The target was a helix-turn-helix transcriptional regulator from Leuconostoc.

Target sequence: MSENITLDDIATALNASKKTLNPAFKREYKITITQFIRQTKIDTAKELLIASNLTLLEISNLLSFSTASYFVKTFKEITGITPNHFRQHFFDEELHL

Starting antibody Fv, numbered sequentially along each chain: VH: QVQLQESGPGLVKPSETLSLTCTVSGFSVSGGFWHWVRQAPGKGLEWLGVILRFGITWYNTPFTSRLTISVDTSKNQFSLKLSSVTAADTAVYYCARLSLRKETHWGQGTLVTVSS VL: EIVLTQSPDFQSVTPKEKVTITCRASQSSSDGVHWYQQKPDQSPKLLIKHTSKLESGIPSRFSGSGSGTDFTLTINSLEAEDAATYYCQQHYGLSLTFGQGTKLEIK

Modelled complex:
């Protein structure tokens, strides 16, 4: 069951109840829970790209994107670059960190 | 500097649950990619599983029914629970950060003996 | 199932000699293999990352090579402190796999 990210998964990771996360989050961040989940999936994807050699298809499936293409589009929309470019760029700068 | 330190009971009875905690210093445990690896006496290294950001876990296939890895962000710790232990689970247990593209960090290891 | 098979399991070696340890992977990985050294009662120590990248502070007598599924750790001019067990390791998705280990003793 660890292969799908849901609202409950995100609430648990943030040490927050589902009730607390929903209303407090909207007031503080001025975005919907759905938008937050997508942002959180992309932040998780960044770490998967850095820490693992999962393929884009595998990352897309792990994060419950409907297609790999939608994952790539969403990733680029949020980060400004493709997942492959992100992985290559970070690898090239590994020694600077 | 990232530092990892295992803690927990050194002796566990058969059929009970082995429970260990890894305390992380110098980095937020919320960053993810925290591994457990064990080594039975005189044997090689065996990867158990990993916990990522937001509580996503991935376990080595033989352990999927017995292993739970979790995070406690308030204490900056992550933990291992292995249920229904036998003598075969006697090992030195290591917590580690084994990111493919970041620095590698290991705890010092802690011996857990499963014995009546 | 991903398996890393090391050869030999054990080797007794004279100081100053060249030592070669092999690691064969059942599947290739784009990131190659990583090599660890472990001395008795110590945590594993990373020597080489991504097949051939020597980690900071590791003596230049250690080197790695290989591609596809066949990889080699070489110790040129073995030193007494190199007596240890050596493991290859590979990432496959989120999973890690270690070889069974190669123990080196110094004569």

All structures and binding effects described here were computed, and would need experiments to confirm them.

## Trial 1: VH S99R

Introduced into the starting binder, VH S99R was a predicted improvement for binding. The serine in CDR-H3 had rested against target A51. Arginine kept that contact and reached target E47 to form a salt bridge, which plausibly outweighed the loss of contacts from VH I56 to target I5 and from VL S29 to target N53. This variant became the baseline, the design against which the next swaps were judged.

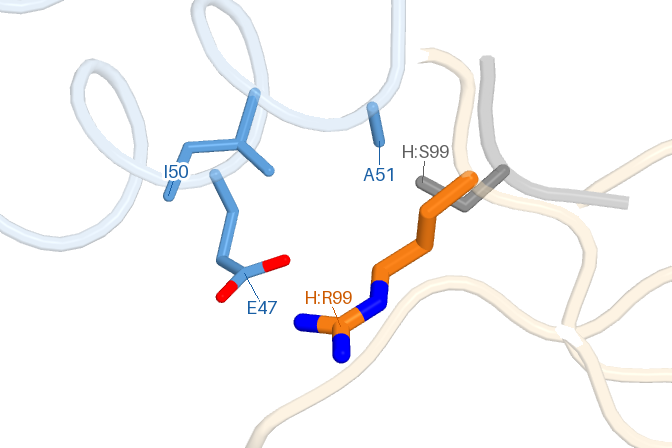
VH S99R beside target E47, I50 and A51, with the old side chain gray, the new one orange and target residues blue. Here and below, any dashes link polar atoms that lie close in one sampled model; the description keeps to bonds found in a majority of the models.

## Trial 2: VH R101D and VL Y92H

When VH R101D and VL Y92H entered the baseline, predicted binding declined sharply. VH R101 in CDR-H3 had hydrogen-bonded to the backbone of target L49, I50 and S52, whereas VL Y92 only grazed target N53. The variant could not be placed reliably on the target. Losing arginine's hydrogen-bond donors seemed the likelier cause, although the swaps were not separated. Neither was kept.

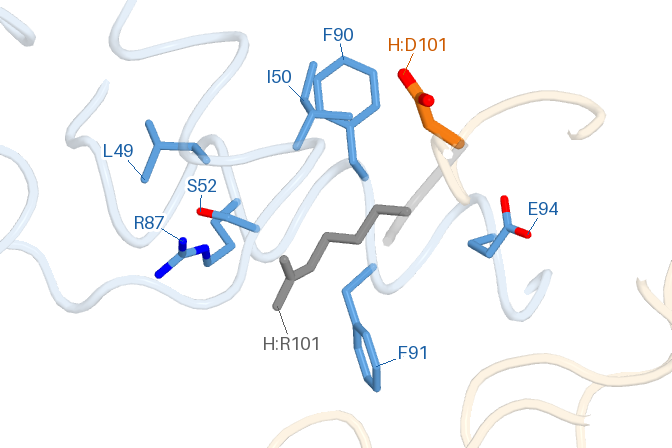
VH R101D laid onto the baseline pose, with target L49, I50, S52, R87, F90, F91 and E94.

## Trial 3: VL H91I

VL H91I probably made no difference to modelled binding. This CDR-L3 position hydrogen-bonded to target N53 through its backbone, which isoleucine could do as well as histidine. Nearby, VL G93 gained a main-chain bond with target N53 while VH L100 lost one with target A51. The baseline stood.

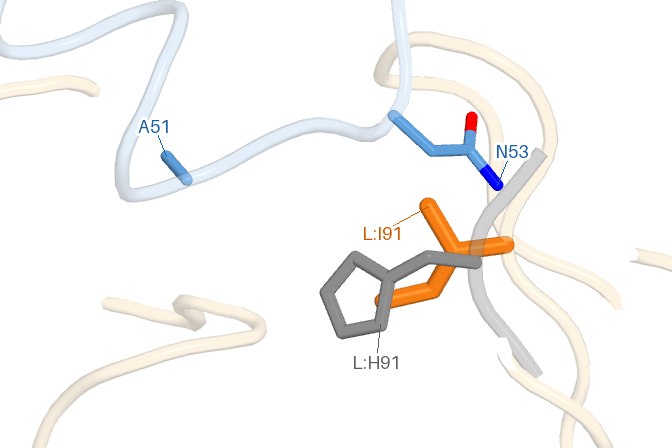
VL H91I with target A51 and N53.

## Trial 4: VH F33N and VH L52Y

After VH F33N and VH L52Y, the binder was predicted to hold the target far more loosely than the baseline did. The CDR-H1 phenylalanine had covered target E47, L48 and A51, but asparagine offered only a hydrogen bond to E47. The larger tyrosine in CDR-H2 met target A51, the pose shifted, and VH R99 lost its salt bridge. Either lost nonpolar surface or added bulk could have been responsible, and both swaps were dropped.

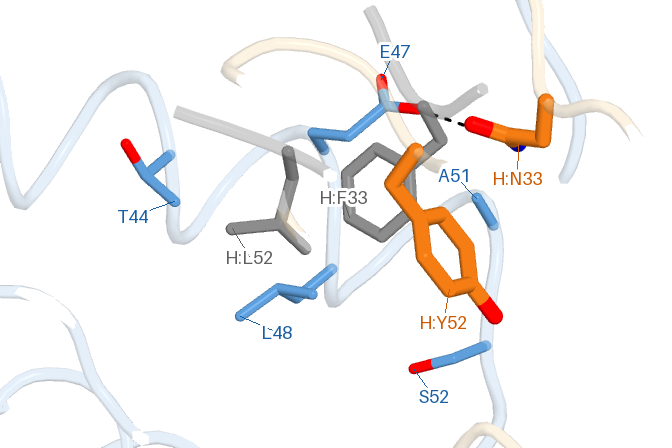
VH F33N and VH L52Y with target T44, E47, L48, A51 and S52.

## Trial 5: VH F33W and VH R101S

VH F33W and VH R101S, applied together, yielded a much looser binder in the prediction. No dependable pose emerged, so the new contacts were unknown. Tryptophan may have crowded the patch around target L48, and serine was probably too short to reach the backbone groups that arginine had bonded. The baseline was unchanged.

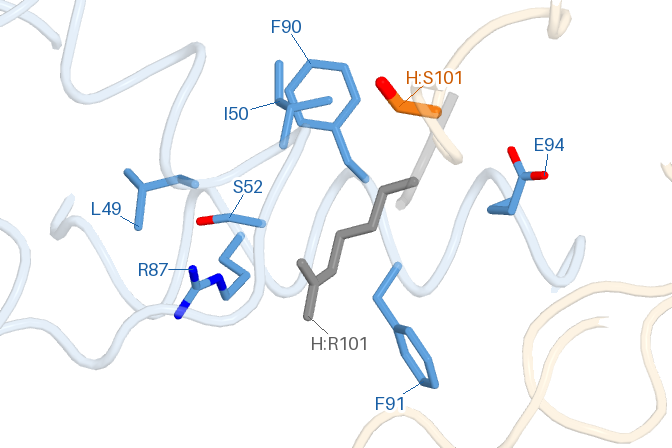
VH R101S superimposed on the baseline pose, with target L49, I50, S52, R87, F90, F91 and E94.

## Trial 6: VH F33L and VL H91L

VH F33L and VL H91L rendered the binder more potent in computed binding. VH L33 still lay against target E47 and L48, though no longer A51. VL L91 kept the backbone bond to target N53 and added packing against S52 and N53. Meanwhile VH L52 settled onto target L48 and VH R53 hydrogen-bonded to target T44, although VH R99 lost its salt bridge. A closer overall fit may explain the gain, which could not be assigned to either leucine alone. Both joined the baseline.

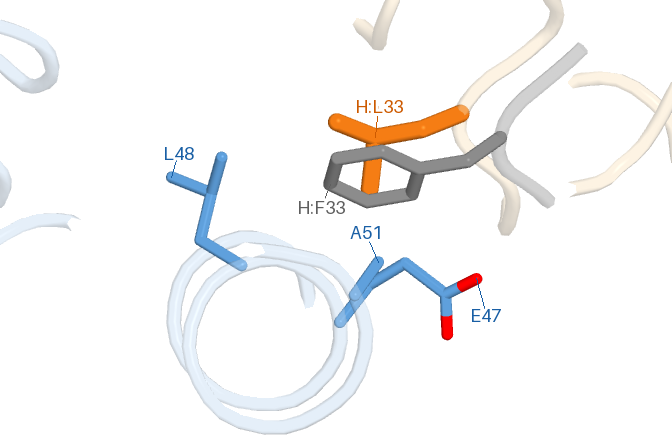
VH F33L with target E47, L48 and A51.

## Trial 7: VH R53I

Introduced into this baseline, VH R53I was a large predicted setback. The CDR-H2 arginine had lain along target T40 and hydrogen-bonded to T44 on the same helix. Isoleucine, shorter and without a side-chain donor, scarcely reached either threonine, suggesting that this polar stretch needed both length and hydrogen bonding. Arginine stayed.

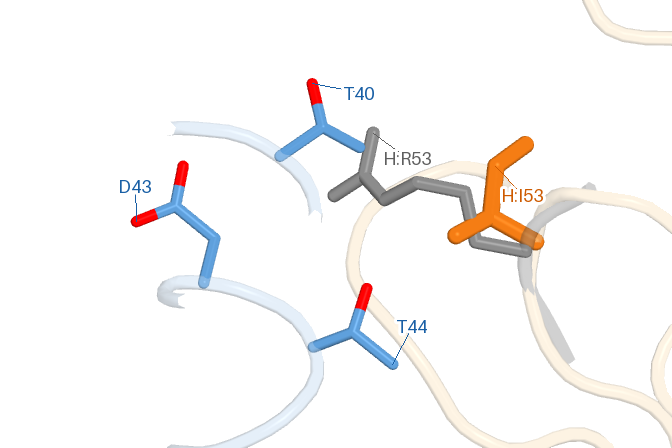
VH R53I with target T40, D43 and T44.

## Trial 8: VH W58L and VH L98G

When VH W58L and VH L98G were introduced, modelled binding fell steeply. VH W58 had touched target L62, but its replacement met target L14 in a shifted pose. Glycine gave up the faint contact of VH L98 with target A51, and VH L52 and VH R53 lost their hold on target L48, T40 and T44. The smaller residues may have left the loops less well supported, though their separate effects were unknown. Both were discarded.

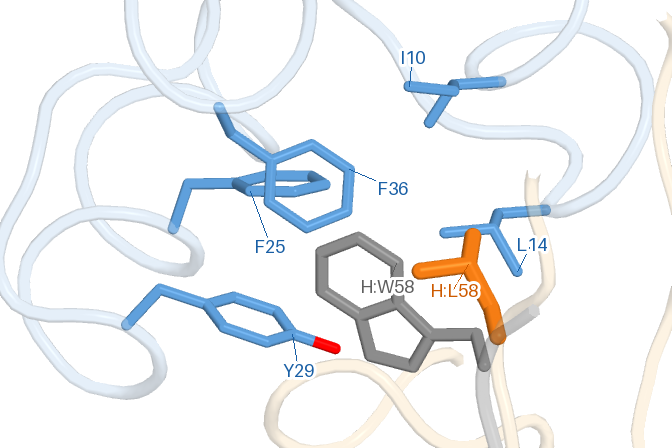
VH W58L with the old binder laid onto the new pose, near target I10, L14, F25, Y29 and F36.

## Trial 9: VH R99P

VH R99P was expected to impair binding severely. Arginine had lain against target I50 and A51, whereas proline made no lasting contact. The binder shifted, breaking the salt bridge from VH R97 to target E47 and the bond from VH R53 to target T44. Besides removing a long cationic side chain, proline may have distorted CDR-H3. The swap was not kept.

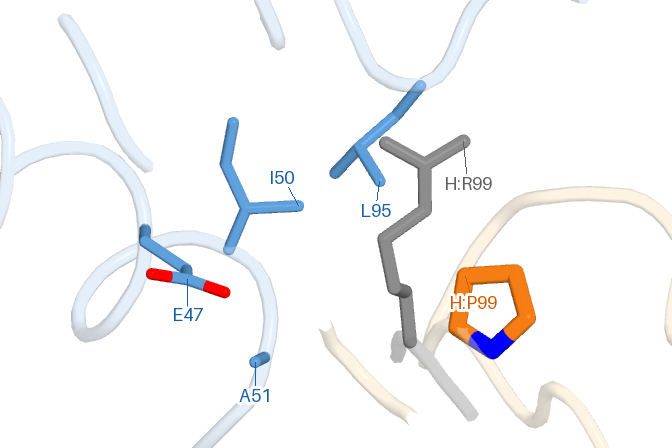
VH R99P with target E47, I50, A51 and L95.

## Trial 10: VH R99Q and VH R101P

After VH R99Q and VH R101P, the predicted hold on the target was far looser than the baseline's. Glutamine only brushed target I50. Proline lay against target F90, F91, E94 and L95 but, having no backbone NH, lacked the main-chain bond that VH R101 had made with target I50. The pose shifted and VH R53 left target T40 and T44. The new packing apparently could not make up for removing both arginines, so the baseline stood.

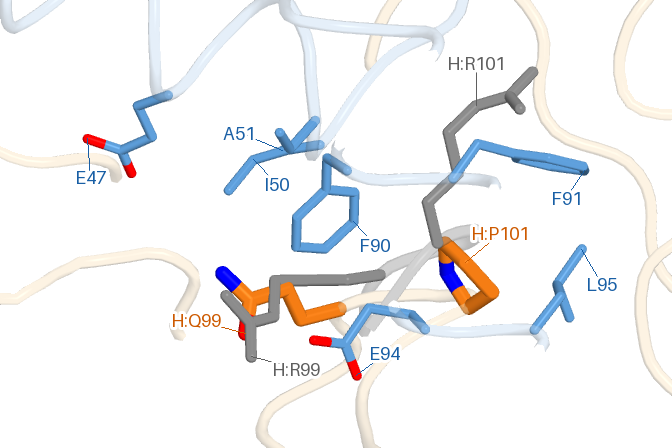
VH R101P and VH R99Q with target E47, I50, A51, F90, F91, E94 and L95.

## Trial 11: VH L98V

VH L98V yielded a binder computed to be about equivalent to the baseline. Leucine and valine alike only skimmed target A51, so shortening this CDR-H3 side chain presumably sacrificed little. Contacts from VH L100 to target N53 and from VL L94 to target L48 disappeared without evident cost. Leucine was retained.

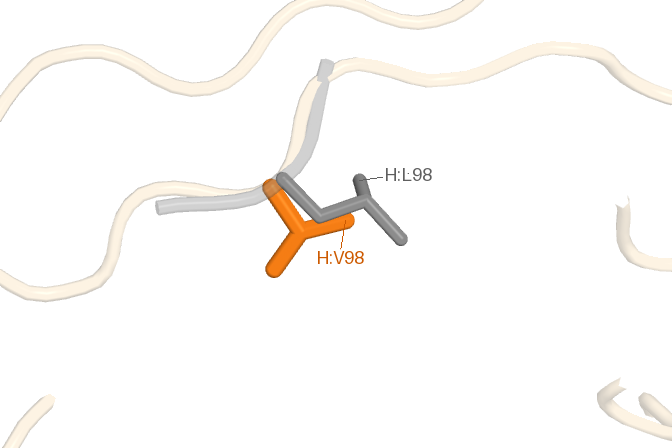
VH L98V, with no target residue near enough to be drawn.

## Trial 12: VH Y59S and VL G93E

VH Y59S and VL G93E rendered the binder less potent in predicted binding. Neither residue at VH 59 made steady contact with the target. The CDR-L3 glutamate kept glycine's backbone bond to target N53 and touched L54, but brought a negative charge close to target E58. Repulsion was a reasonable explanation, though an indirect effect of the VH swap remained possible. Neither was carried forward.

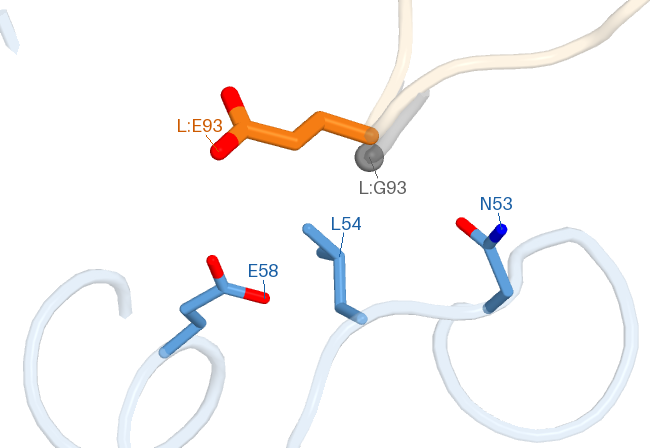
VL G93E with target N53, L54 and E58.

## Trial 13: VH K102G

Introduced into CDR-H3, VH K102G was a computed improvement for binding. Lysine had rested on target I50 and F90, and glycine traded that packing for a backbone hydrogen bond to target E94. VH R99 regained its salt bridge with target E47, VH R101 bonded to the backbone of target L49, and VH L100 moved its main-chain bond from target I50 to A51. Glycine's conformational freedom may have let the whole loop seat better. This variant became the baseline.

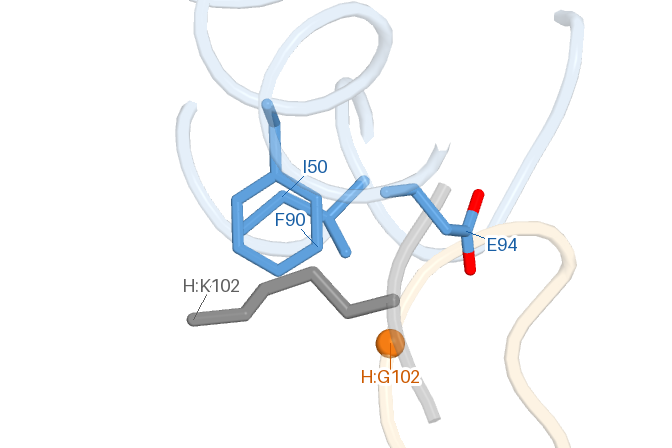
VH K102G with target I50, F90 and E94.

## Trial 14: VL Y92L

When VL Y92L entered the new baseline, predicted binding held steady. Both side chains made only glancing contact with target N53, and no other contacts changed. The aromatic ring at this CDR-L3 position therefore seemed to contribute little to recognition. The swap was not adopted.

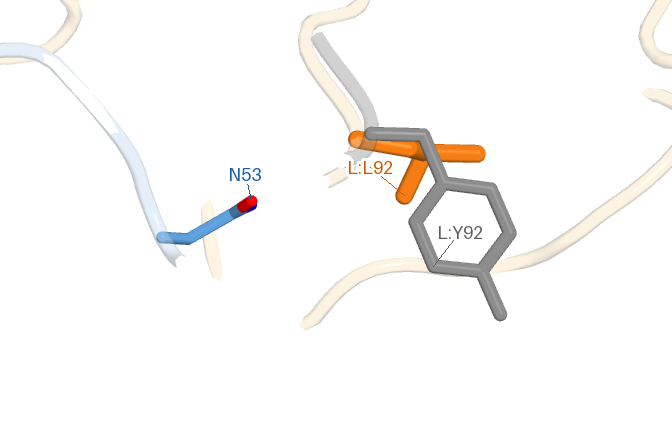
VL Y92L with target N53.

## Trial 15: VH L52E

VH L52E probably impaired binding greatly, according to the prediction. Leucine had made a nonpolar contact with target L48, which glutamate abandoned while hardly reaching target T44. A carboxylate beside this hydrophobic patch would presumably shed water without gaining a charged partner. New contacts from VH W58 to target L62 and from VL L94 to target S52 did not compensate, and leucine stayed.

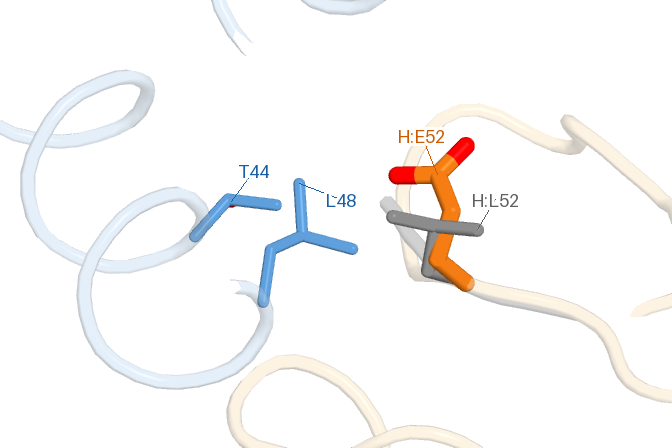
VH L52E with target T44 and L48.

## Trial 16: VH R99S and VL H91I by way of L91I

After VH R99S and VL L91I, the modelled binder held the target far more loosely than the baseline did. Serine lost arginine's contacts with target E47 and A51 and instead bonded to target D92 in a shifted pose. Isoleucine kept the backbone bond to target N53 but not the packing against S52. The first trial pointed to the missing arginine as a likely cause, without excluding a share for the VL swap. Both were dropped.

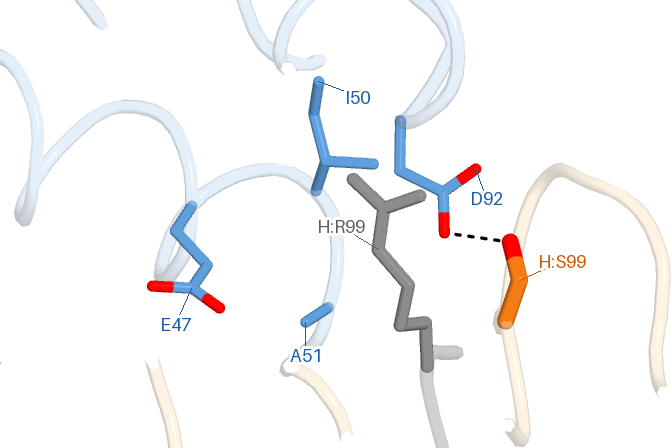
VH R99S with target E47, I50, A51 and D92.

## Trial 17: VH L33H

VH L33H, applied to the baseline, yielded a far looser predicted binder. Leucine had sat against target E47 and L48, whereas histidine lay against target T12 and A13 in a different pose altogether. Since both phenylalanine and leucine had been accommodated here, histidine's polarity seemed a likelier obstacle than its size. The baseline kept leucine.

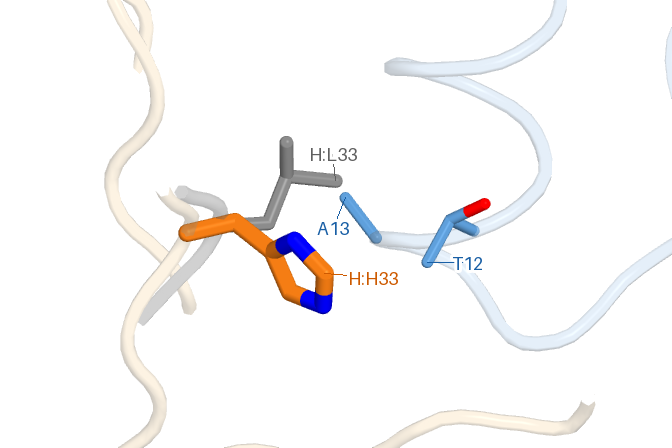
VH L33H with the old binder laid onto the new pose, near target T12 and A13.

## Trial 18: VH G102P

VH G102P rendered the binder less potent in computed binding. Glycine's backbone bond to target E94 vanished, and proline found no stable contact in its place. VH L100 also lost its main-chain bond with target A51 and its packing against S52. The rigid ring probably disfavored the loop shape that glycine had allowed, and glycine was retained.

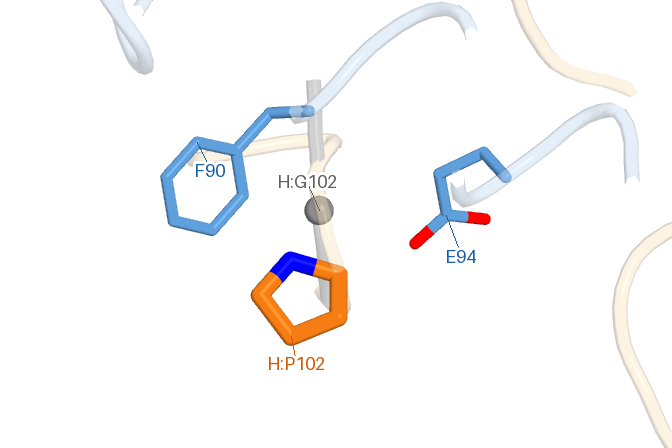
VH G102P with target F90 and E94.

## The resulting design and its interface

The best design was the baseline set in trial 13, carrying VH F33L, VH S99R, VH K102G and VL H91L. It was predicted to bind far better than the start, and its interface was modelled with confidence.

Its sequence: VH: QVQLQESGPGLVKPSETLSLTCTVSGFSVSGGLWHWVRQAPGKGLEWLGVILRFGITWYNTPFTSRLTISVDTSKNQFSLKLSSVTAADTAVYYCARLRLRGETHWGQGTLVTVSS VL: EIVLTQSPDFQSVTPKEKVTITCRASQSSSDGVHWYQQKPDQSPKLLIKHTSKLESGIPSRFSGSGSGTDFTLTINSLEAEDAATYYCQQLYGLSLTFGQGTKLEIK

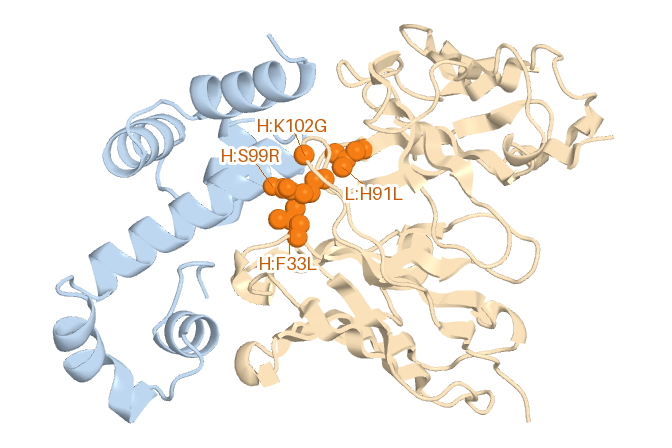
The whole final complex, with the target pale blue, the binder pale orange and side chains that differ from the start as orange spheres.

The predictions favored a binder that gripped the target helix from T40 to A51 and the loop from S52 to L54. Long, cationic hydrogen-bond donors suited the polar groups there: VH R53 at target T44, VH R97 and VH R99 at target E47, and VH R101 at the backbone of target L49, I50 and S52. Single swaps supported the arginines at VH 53 and VH 99, while VH R101 was only replaced in pairs, always at great cost. Target L48 was best met by nonpolar side chains, here leucines at VH 33 and VH 52.

Flexible glycine was preferred at VH 102, beside target E94. Target N53 took backbone hydrogen bonds from VL 91 and VL 93, with leucine at VL 91 adding packing, while peripheral VH 98 and VL 92 each tolerated a smaller hydrophobic residue. The predictions argued against polar or charged residues at VH 33 and VH 52, proline in the contacting stretch of CDR-H3, shortening the interface arginines and, less certainly, an acidic side chain near target E58.